A helical minibinder on an ArsR family regulator

The binder covered a long helix near the C-terminus of a bacterial ArsR family transcriptional regulator, together with a small patch near its N-terminus. This surface mixed leucines and tryptophans with charged side chains, and two binder helices lay against it. All structures and binding effects described here were predicted by computation, and none was measured.

Target: MTATQALDNTMMALADPTRRAILQKLGLGEARVTELAAPFDMSLNAVSKHIRVLERAKLVKRRRAGREHFLTLNPKPLDAAAFWIDTQRALWNRRLDKLERALLEDDED

Starting binder: GVAEIERDVRRLAAQLERLADRAIRRIRREWARPGDPEAQRRGEALHDEVEALVRGYADFVAIADAVLGIDFDDVFRMKRRLLRQLREVREAR

The two are predicted to dock like this:
């Protein structure tokens, strides 16, 4: 999987408010699948579909302990997305500064 | 942090909006000179550049929206307004 494909997968997974809320809950600590379903007005099946999307994006890790399934946040794809965002902010600062200088120079002419 | 990024994204959006508005006024002036080939070329180059900046910034903000869970609808409204104005200045040419 390429870095571009990994970022695309992360974006697709994050483009849903329910999935973002699940990740926020997991940011507070490890949770059972049933614990994640409780605050949402959703069936366990519906929550499980969201979890599968998050697992495919590698945002969530699953651990089995006996018959129980625990989920934890994997922060690496989020850290990569945050780093990309910081890089883009710097790039956009430079691009807009360049346009501004060009417009000021032309106006003075 | 997230709050700092949100502030920077909105500050950059405001800057882009101001610069695009200035650029559109310049494009209109350049294209008001139909017998001046250099003015026509300057207007076209600036129009293409501003359109690319507006679209590219909106694409970046869409990713930031998705990653950070922040409502940037104001930025997307700005994008739609600026692209409409770029179309209108070309149609008035």
């Amino acid at each position: 999987m390429t870095a571009t494909q990994a970022l695309d997968n992360t974006m697709m997974a994050l483009a849903d408010p329910t999935r973002r809320a699940i990740l926020q809950k997991l940011g507070l600590g490890e949770a059972r699948v049933t614990e994640l379903a409780a605050p949402f007005d959703m069936s366990l099946n519906a929550v499980s579909k969201h979890i599968r999307v998050l697992e495919r994006a590698k945002l969530v890790k699953r651990r089995r302990a006996g018959r129980e399934h625990f989920l934890t946040l994997n922060p690496k794809p989020l850290d990569a997305a945050a780093f990309w965002i910081d890089t883009q902010r710097a790039l956009w600062n430079r691009r807009l500064d360049k346009l501004e200088r060009a417009l000021l120079e032309d106006d003075e002419d | 942090g997230v709050a700092e990024i949100e502030r920077d994204v909105r500050r950059l959006a405001a800057q882009l909006e101001r610069l695009a508005d200035r650029a559109i006024r310049r494009i209109r002036r350049e294209w008001a000179r139909p017998g001046d080939p250099e003015a026509q070329r300057r207007g076209e180059a600036l129009h293409d550049e501003v359109e690319a900046l507006v679209r590219g910034y909106a694409d970046f903000v869409a990713i930031a929206d998705a990653v950070l869970g922040i409502d940037f609808d104001d930025v997307f409204r700005m994008k739609r307004r600026l692209l409409r104005q770029l179309r209108e200045v070309r149609e008035a040419r």

The starting design was the first baseline. Its first helix ran from target R89 to D107, while its second covered target W84, I85, W92 and L99. Every substitution below was made in the binder.

With L16Y+R26L+Y57V+A66R, predicted affinity fell sharply, and no reliable bound arrangement emerged. In the baseline, L16 had rested on target L96, Y57 on W92, and R26 had formed salt bridges with D106 and D107. Altered packing and lost charge pairing could both have contributed.

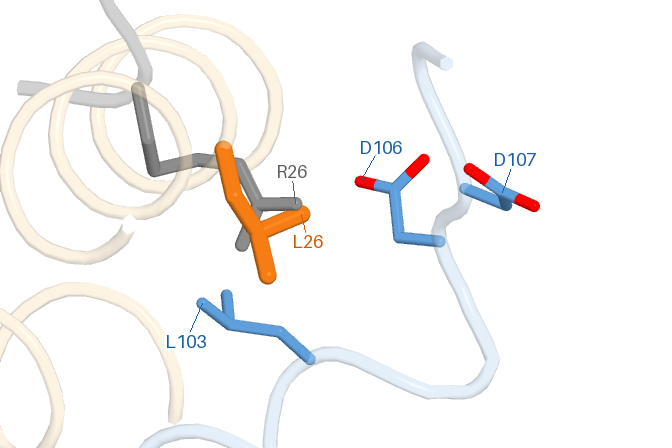
R26L beside target L103, D106 and D107, with the old side chain gray, the new one orange and target residues blue. Throughout, dashed lines are the polar contacts of just the one model drawn; the text follows the consensus of the predictions, so the two can differ.

Q15R+I63T left predicted affinity about level, and the baseline stayed. Arginine kept the glutamine's contact with target L96 and added salt bridges to D97 and E100, while threonine still touched target M11 and W84. The new charge pairs brought no net gain in this combination.

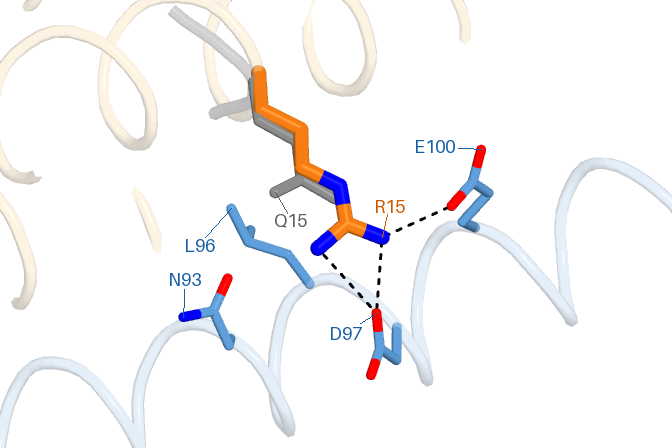
Q15R with target N93, L96, D97 and E100.

The candidate D8F+L12F+L16I+L19V was expected to be a much weaker binder, and it could not be placed with confidence. It removed a salt bridge to target R89 and reshaped the leucines covering target W92, L96, L99 and L103. Isoleucine and valine branch close to the backbone and may have fitted that stripe poorly.

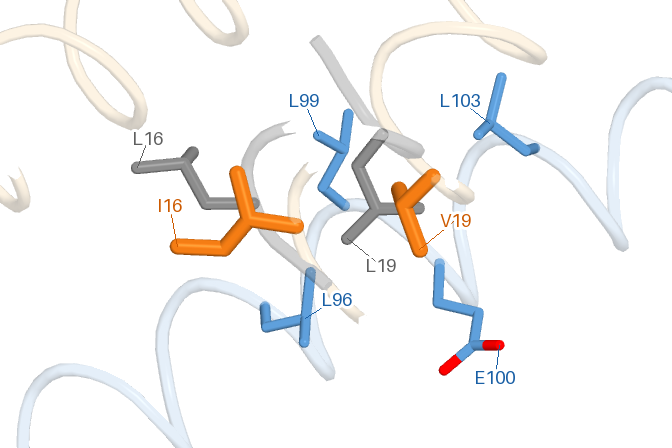
L19V and L16I near target L96, L99, E100 and L103.

Predicted affinity dropped steeply with I5Y+G56M. Tyrosine added target I85 to the isoleucine's contact with R89, and methionine lay against target W92 and R95, where glycine had hardly reached. Binder D8 lost its packing on target R89 and V67 on A81, so the added bulk may have disturbed the fit.

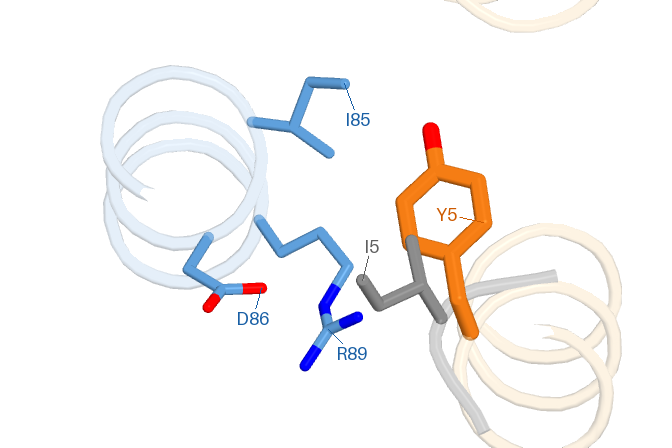
I5Y with target I85, D86 and R89.

For L12Q+R22T+R26I+E49W, predicted affinity rose, and this candidate became the baseline. Glutamine replaced leucine's packing on target W92 and N93 with hydrogen bonds to N93 and the backbone of R89. T22 and I26 gave up the arginines' salt bridges but still touched target L103 and D106, respectively. Where glutamate had only grazed target L99, tryptophan spread over K98, L99 and A102. The added nonpolar cover and hydrogen bonds plausibly outweighed the lost charge pairs, though their shares could not be separated.

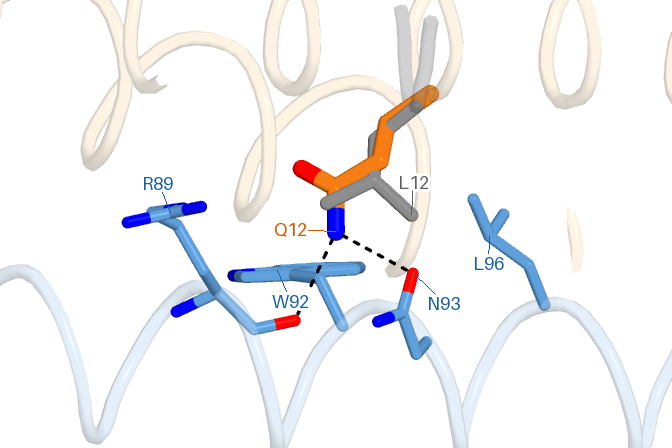
L12Q among target R89, W92, N93 and L96.

D8R+L53F+I63R+V67F was expected to be a weaker binder. R8 paired with target D86 but put a positive charge beside R89, the aspartate's former partner. R63 lost target M11, F67 exchanged L14 for I85, and F53 added L96. Charge repulsion and poorer cover of the N-terminal patch were possible costs.

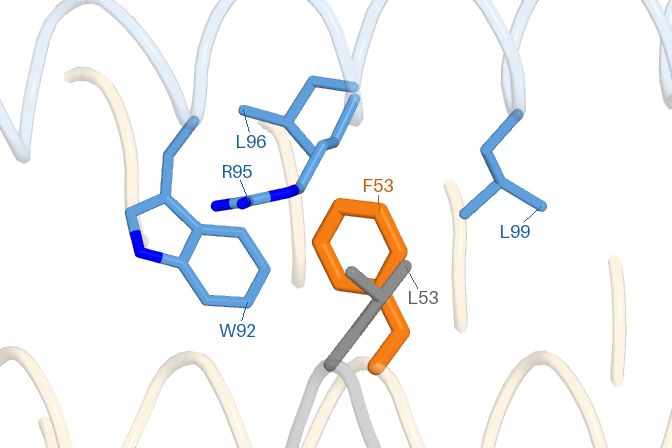
L53F with target W92, R95, L96 and L99.

Predicted affinity also fell with I5M+A23V+I26V+L53M. M5 additionally reached target D86 and V23 stayed on L103, but V26 lost D106, and M53 kept W92 while letting go of R95 and L99. Binder L46 also left target L103, suggesting looser packing along this end of the helix.

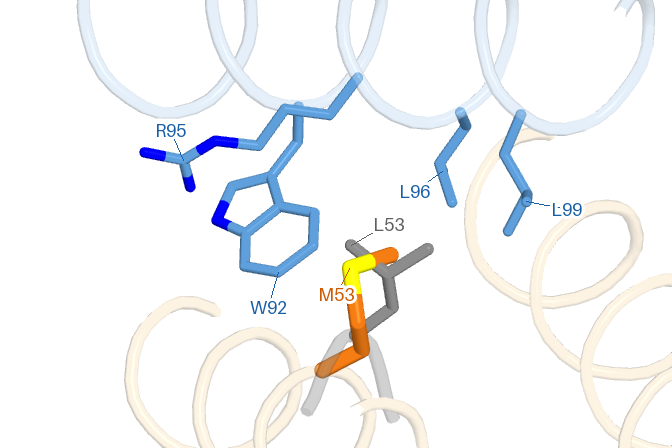
L53M near target W92, R95, L96 and L99.

E30Q+F60H lowered predicted affinity. Glutamine removed a negative charge near target D106, which should in principle have helped. However, the smaller, more polar histidine retained only Q88 and W92 of the phenylalanine's target partners, losing W84, I85 and R89. That loss seemed the likelier cause.

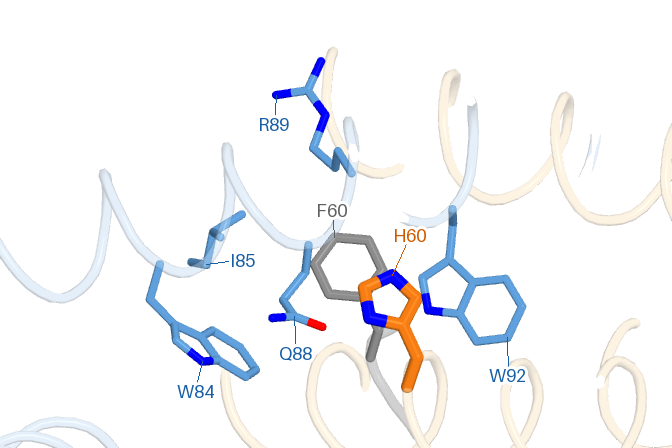
F60H with target W84, I85, Q88, R89 and W92.

The candidate carrying Q15I+V50L+F60L+A66I was expected to bind more weakly. I15 could not keep the hydrogen bond to target E100, L50 scarcely met L99, and L60 lost I85 and R89. I66 settled against target R20, L23 and Q24 as binder V67 left M11 and L14, a rearrangement that apparently did not repay the losses.

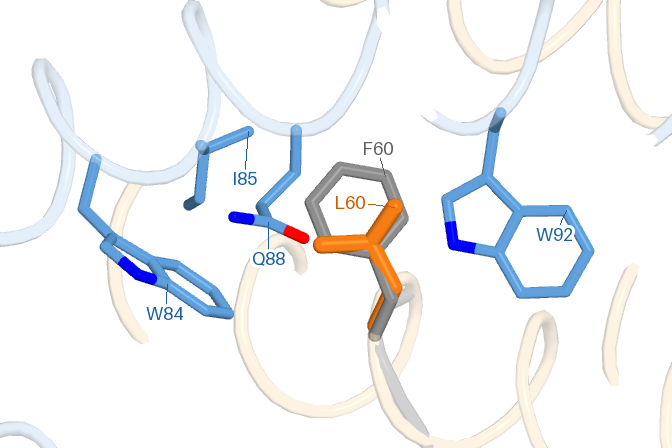
F60L with target W84, I85, Q88 and W92, the old binder laid onto the new pose.

Q15E+A23D brought a large fall in predicted affinity and left the binding mode uncertain. Q15 had hydrogen-bonded to target E100, and A23 had sat against L103. One new carboxylate would have faced an acid and the other a leucine, both chemically unfavorable settings.

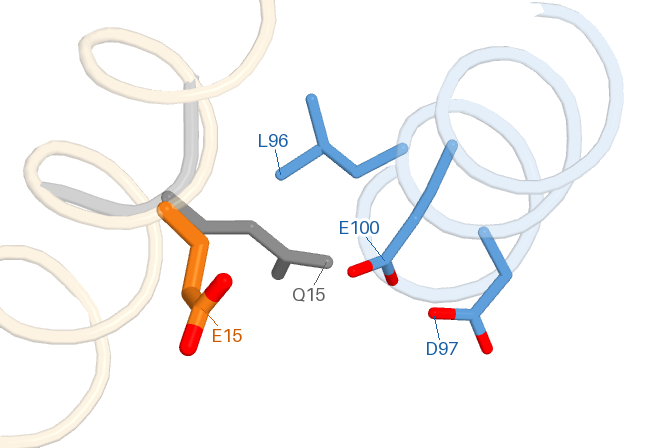
Q15E near target L96, D97 and E100, the variant laid onto the earlier design's pose.

With W49D+I63W, predicted affinity declined. Aspartate kept none of the tryptophan's hold on target K98, L99 and A102, and binder V50 lost L99 too. W63 added target I85 to M11 and W84, but binder F60 and L68 lost I85, so that contact may simply have changed hands.

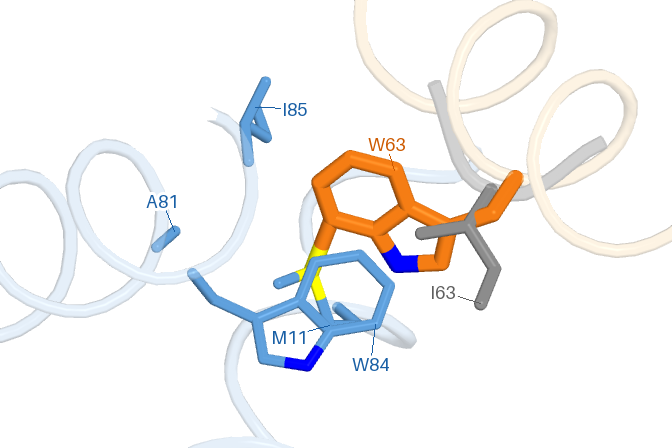
I63W with target M11, A81, W84 and I85.

E4Q+L16D was expected to be a far weaker binder, with no dependable placement on the target. E4 had only brushed target R89, whereas L16 had packed against L96. Putting a charge into that nonpolar contact was the more probable source of the damage.

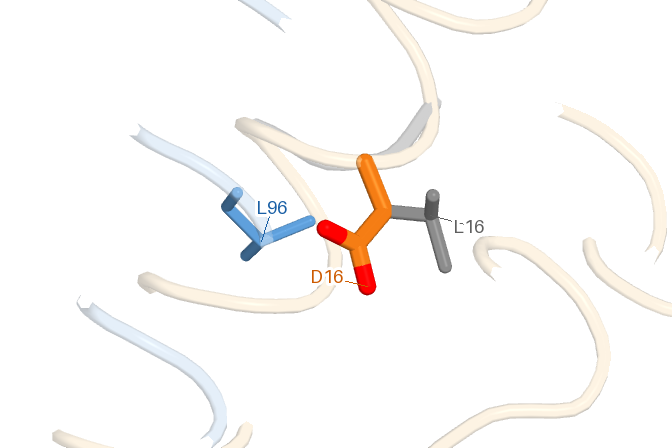
L16D beside target L96, the variant laid onto the earlier design's pose.

Predicted affinity rose greatly with Q15R+A64L, which became the baseline while retaining the earlier L12Q+R22T+R26I+E49W. Arginine replaced the hydrogen bond to target E100 with salt bridges to D97 and E100 and still lay on L96. Leucine reached target I85, where alanine had made no lasting contact. Since Q15R had brought no net gain alongside I63T, the difference could have come from L64, the retained I63 or the changed background.

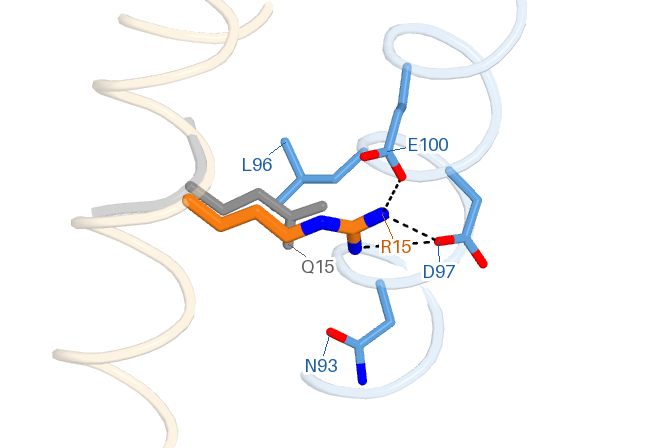
Q15R among target N93, L96, D97 and E100.

R15W+V50F made little difference to predicted affinity and was not kept. Tryptophan traded the salt bridges for packing along target N93, L96, D97 and E100, and F50 touched L99 as valine had. Binder R11 gained a hydrogen bond to target N93, and R25 a salt bridge to D107. These gains may have offset the loss, so a charge at position 15 did not appear essential.

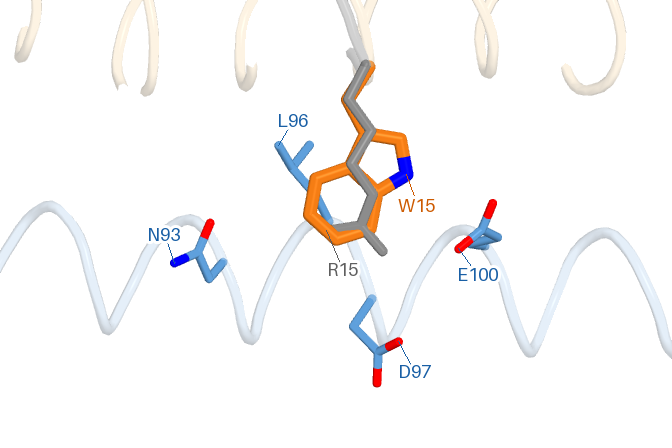
R15W with target N93, L96, D97 and E100.

R29N+L46I+F60W+A66Y sent predicted affinity far down. N29 lost the salt bridge to target D106, and I46 made only slight contact with L103, on which leucine had packed. W60 exchanged target R89 for I85, and Y66 met target A15 while the backbone hydrogen bond to R20 passed to binder V67. The fit seemed to have been disturbed at both ends.

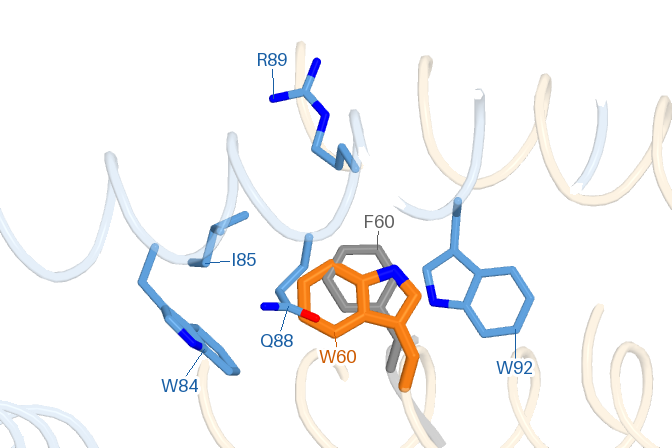
F60W with target W84, I85, Q88, R89 and W92.

A weaker binder was expected from Y57F+F60W. F57 still rested on target W92, and W60 kept all of the phenylalanine's partners while adding I85. The contacts did not explain the decline.

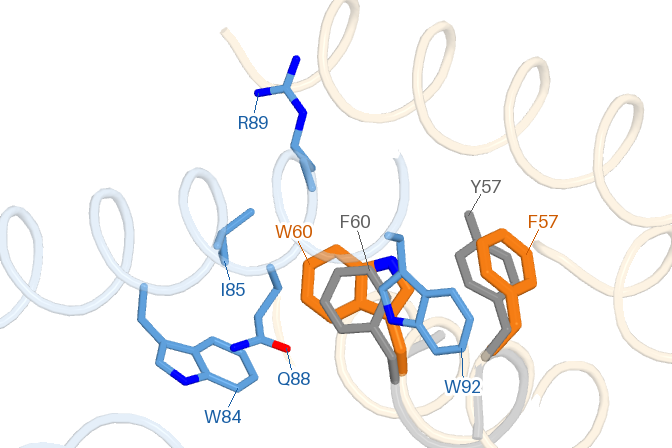
F60W and Y57F near target W84, I85, Q88, R89 and W92.

For L53W+V67R, predicted affinity fell a long way. Tryptophan kept target W92, R95 and L99 and added K98, but arginine lost the valine's contact with L14. Binder I5, I26 and A66 also lost contacts, suggesting that the large ring, the charge in a nonpolar patch, or both had shifted the binder.

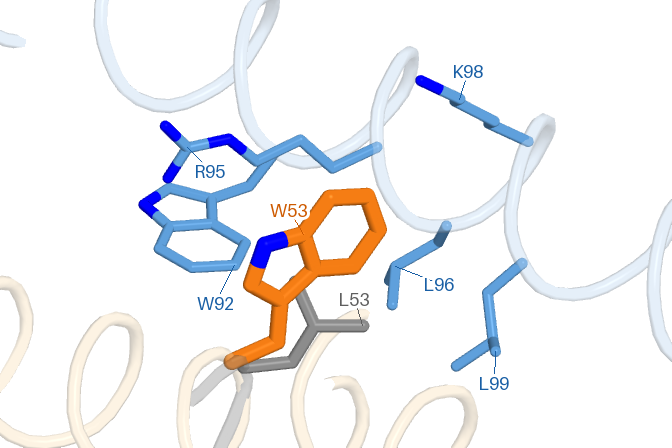
L53W with target W92, R95, L96, K98 and L99, the old binder laid onto the new pose.

W49L+L53Y left predicted affinity essentially unchanged, and the baseline stood. Leucine gave up target K98 and A102 and only skimmed L99, while tyrosine kept W92, R95 and L99. Binder R29 lost its salt bridge to target D106. The tyrosine ring may have compensated for the missing tryptophan, although the contacts did not show how.

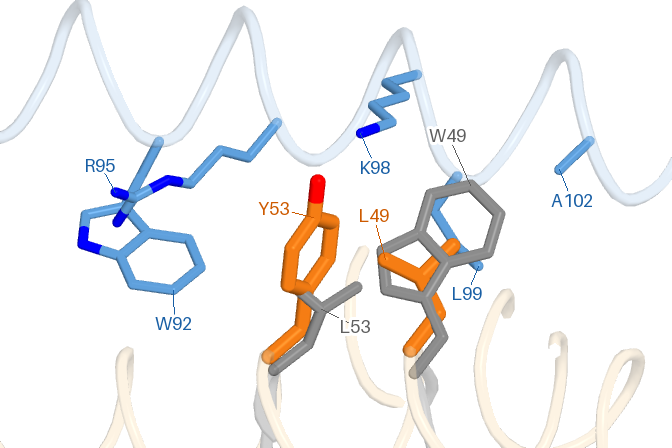
L53Y and W49L with target W92, R95, K98, L99 and A102.

The best design combined L12Q+R22T+R26I+E49W with Q15R+A64L. It was expected to be a much stronger binder than the starting design, and its interface was modelled with confidence.

Final binder: GVAEIERDVRRQAARLERLADTAIRIIRREWARPGDPEAQRRGEALHDWVEALVRGYADFVAILDAVLGIDFDDVFRMKRRLLRQLREVREAR

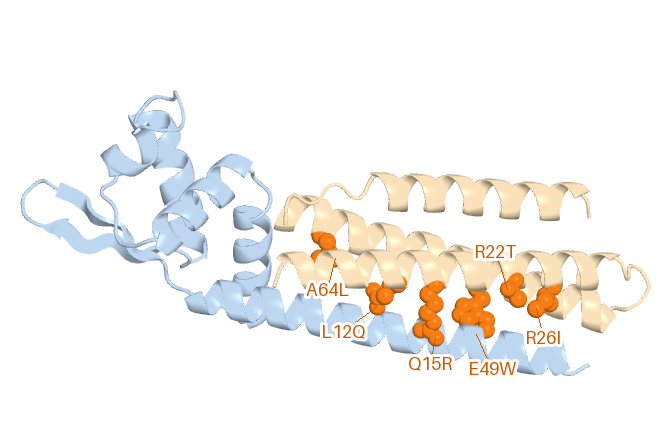
The final complex, with the target pale blue, the binder pale orange and the side chains that differ from the start as orange spheres.

The predictions favored nonpolar cover along target W92, L96, L99 and L103, supplied by binder L16, L19, A23, L46, L53 and Y57, with a large ring at position 49 or perhaps 53. Around target W84, I85 and the N-terminal patch, they favored phenylalanine at binder position 60 and aliphatic side chains at 63, 64 and 67. Along the polar edge, the preferred arrangement placed binder D8 by target R89, Q12 by N93, R15 by D97 and E100, and R29 by D106.

Because substitutions were always tested together, these preferences remained inferences. The predictions argued against acids at binder positions 15, 16, 23 and 49, arginine at 8, 63 and 67, and replacing F60 with histidine, leucine or tryptophan. They also gave no support to bulk for its own sake, since larger side chains often gained contacts while predicted affinity fell.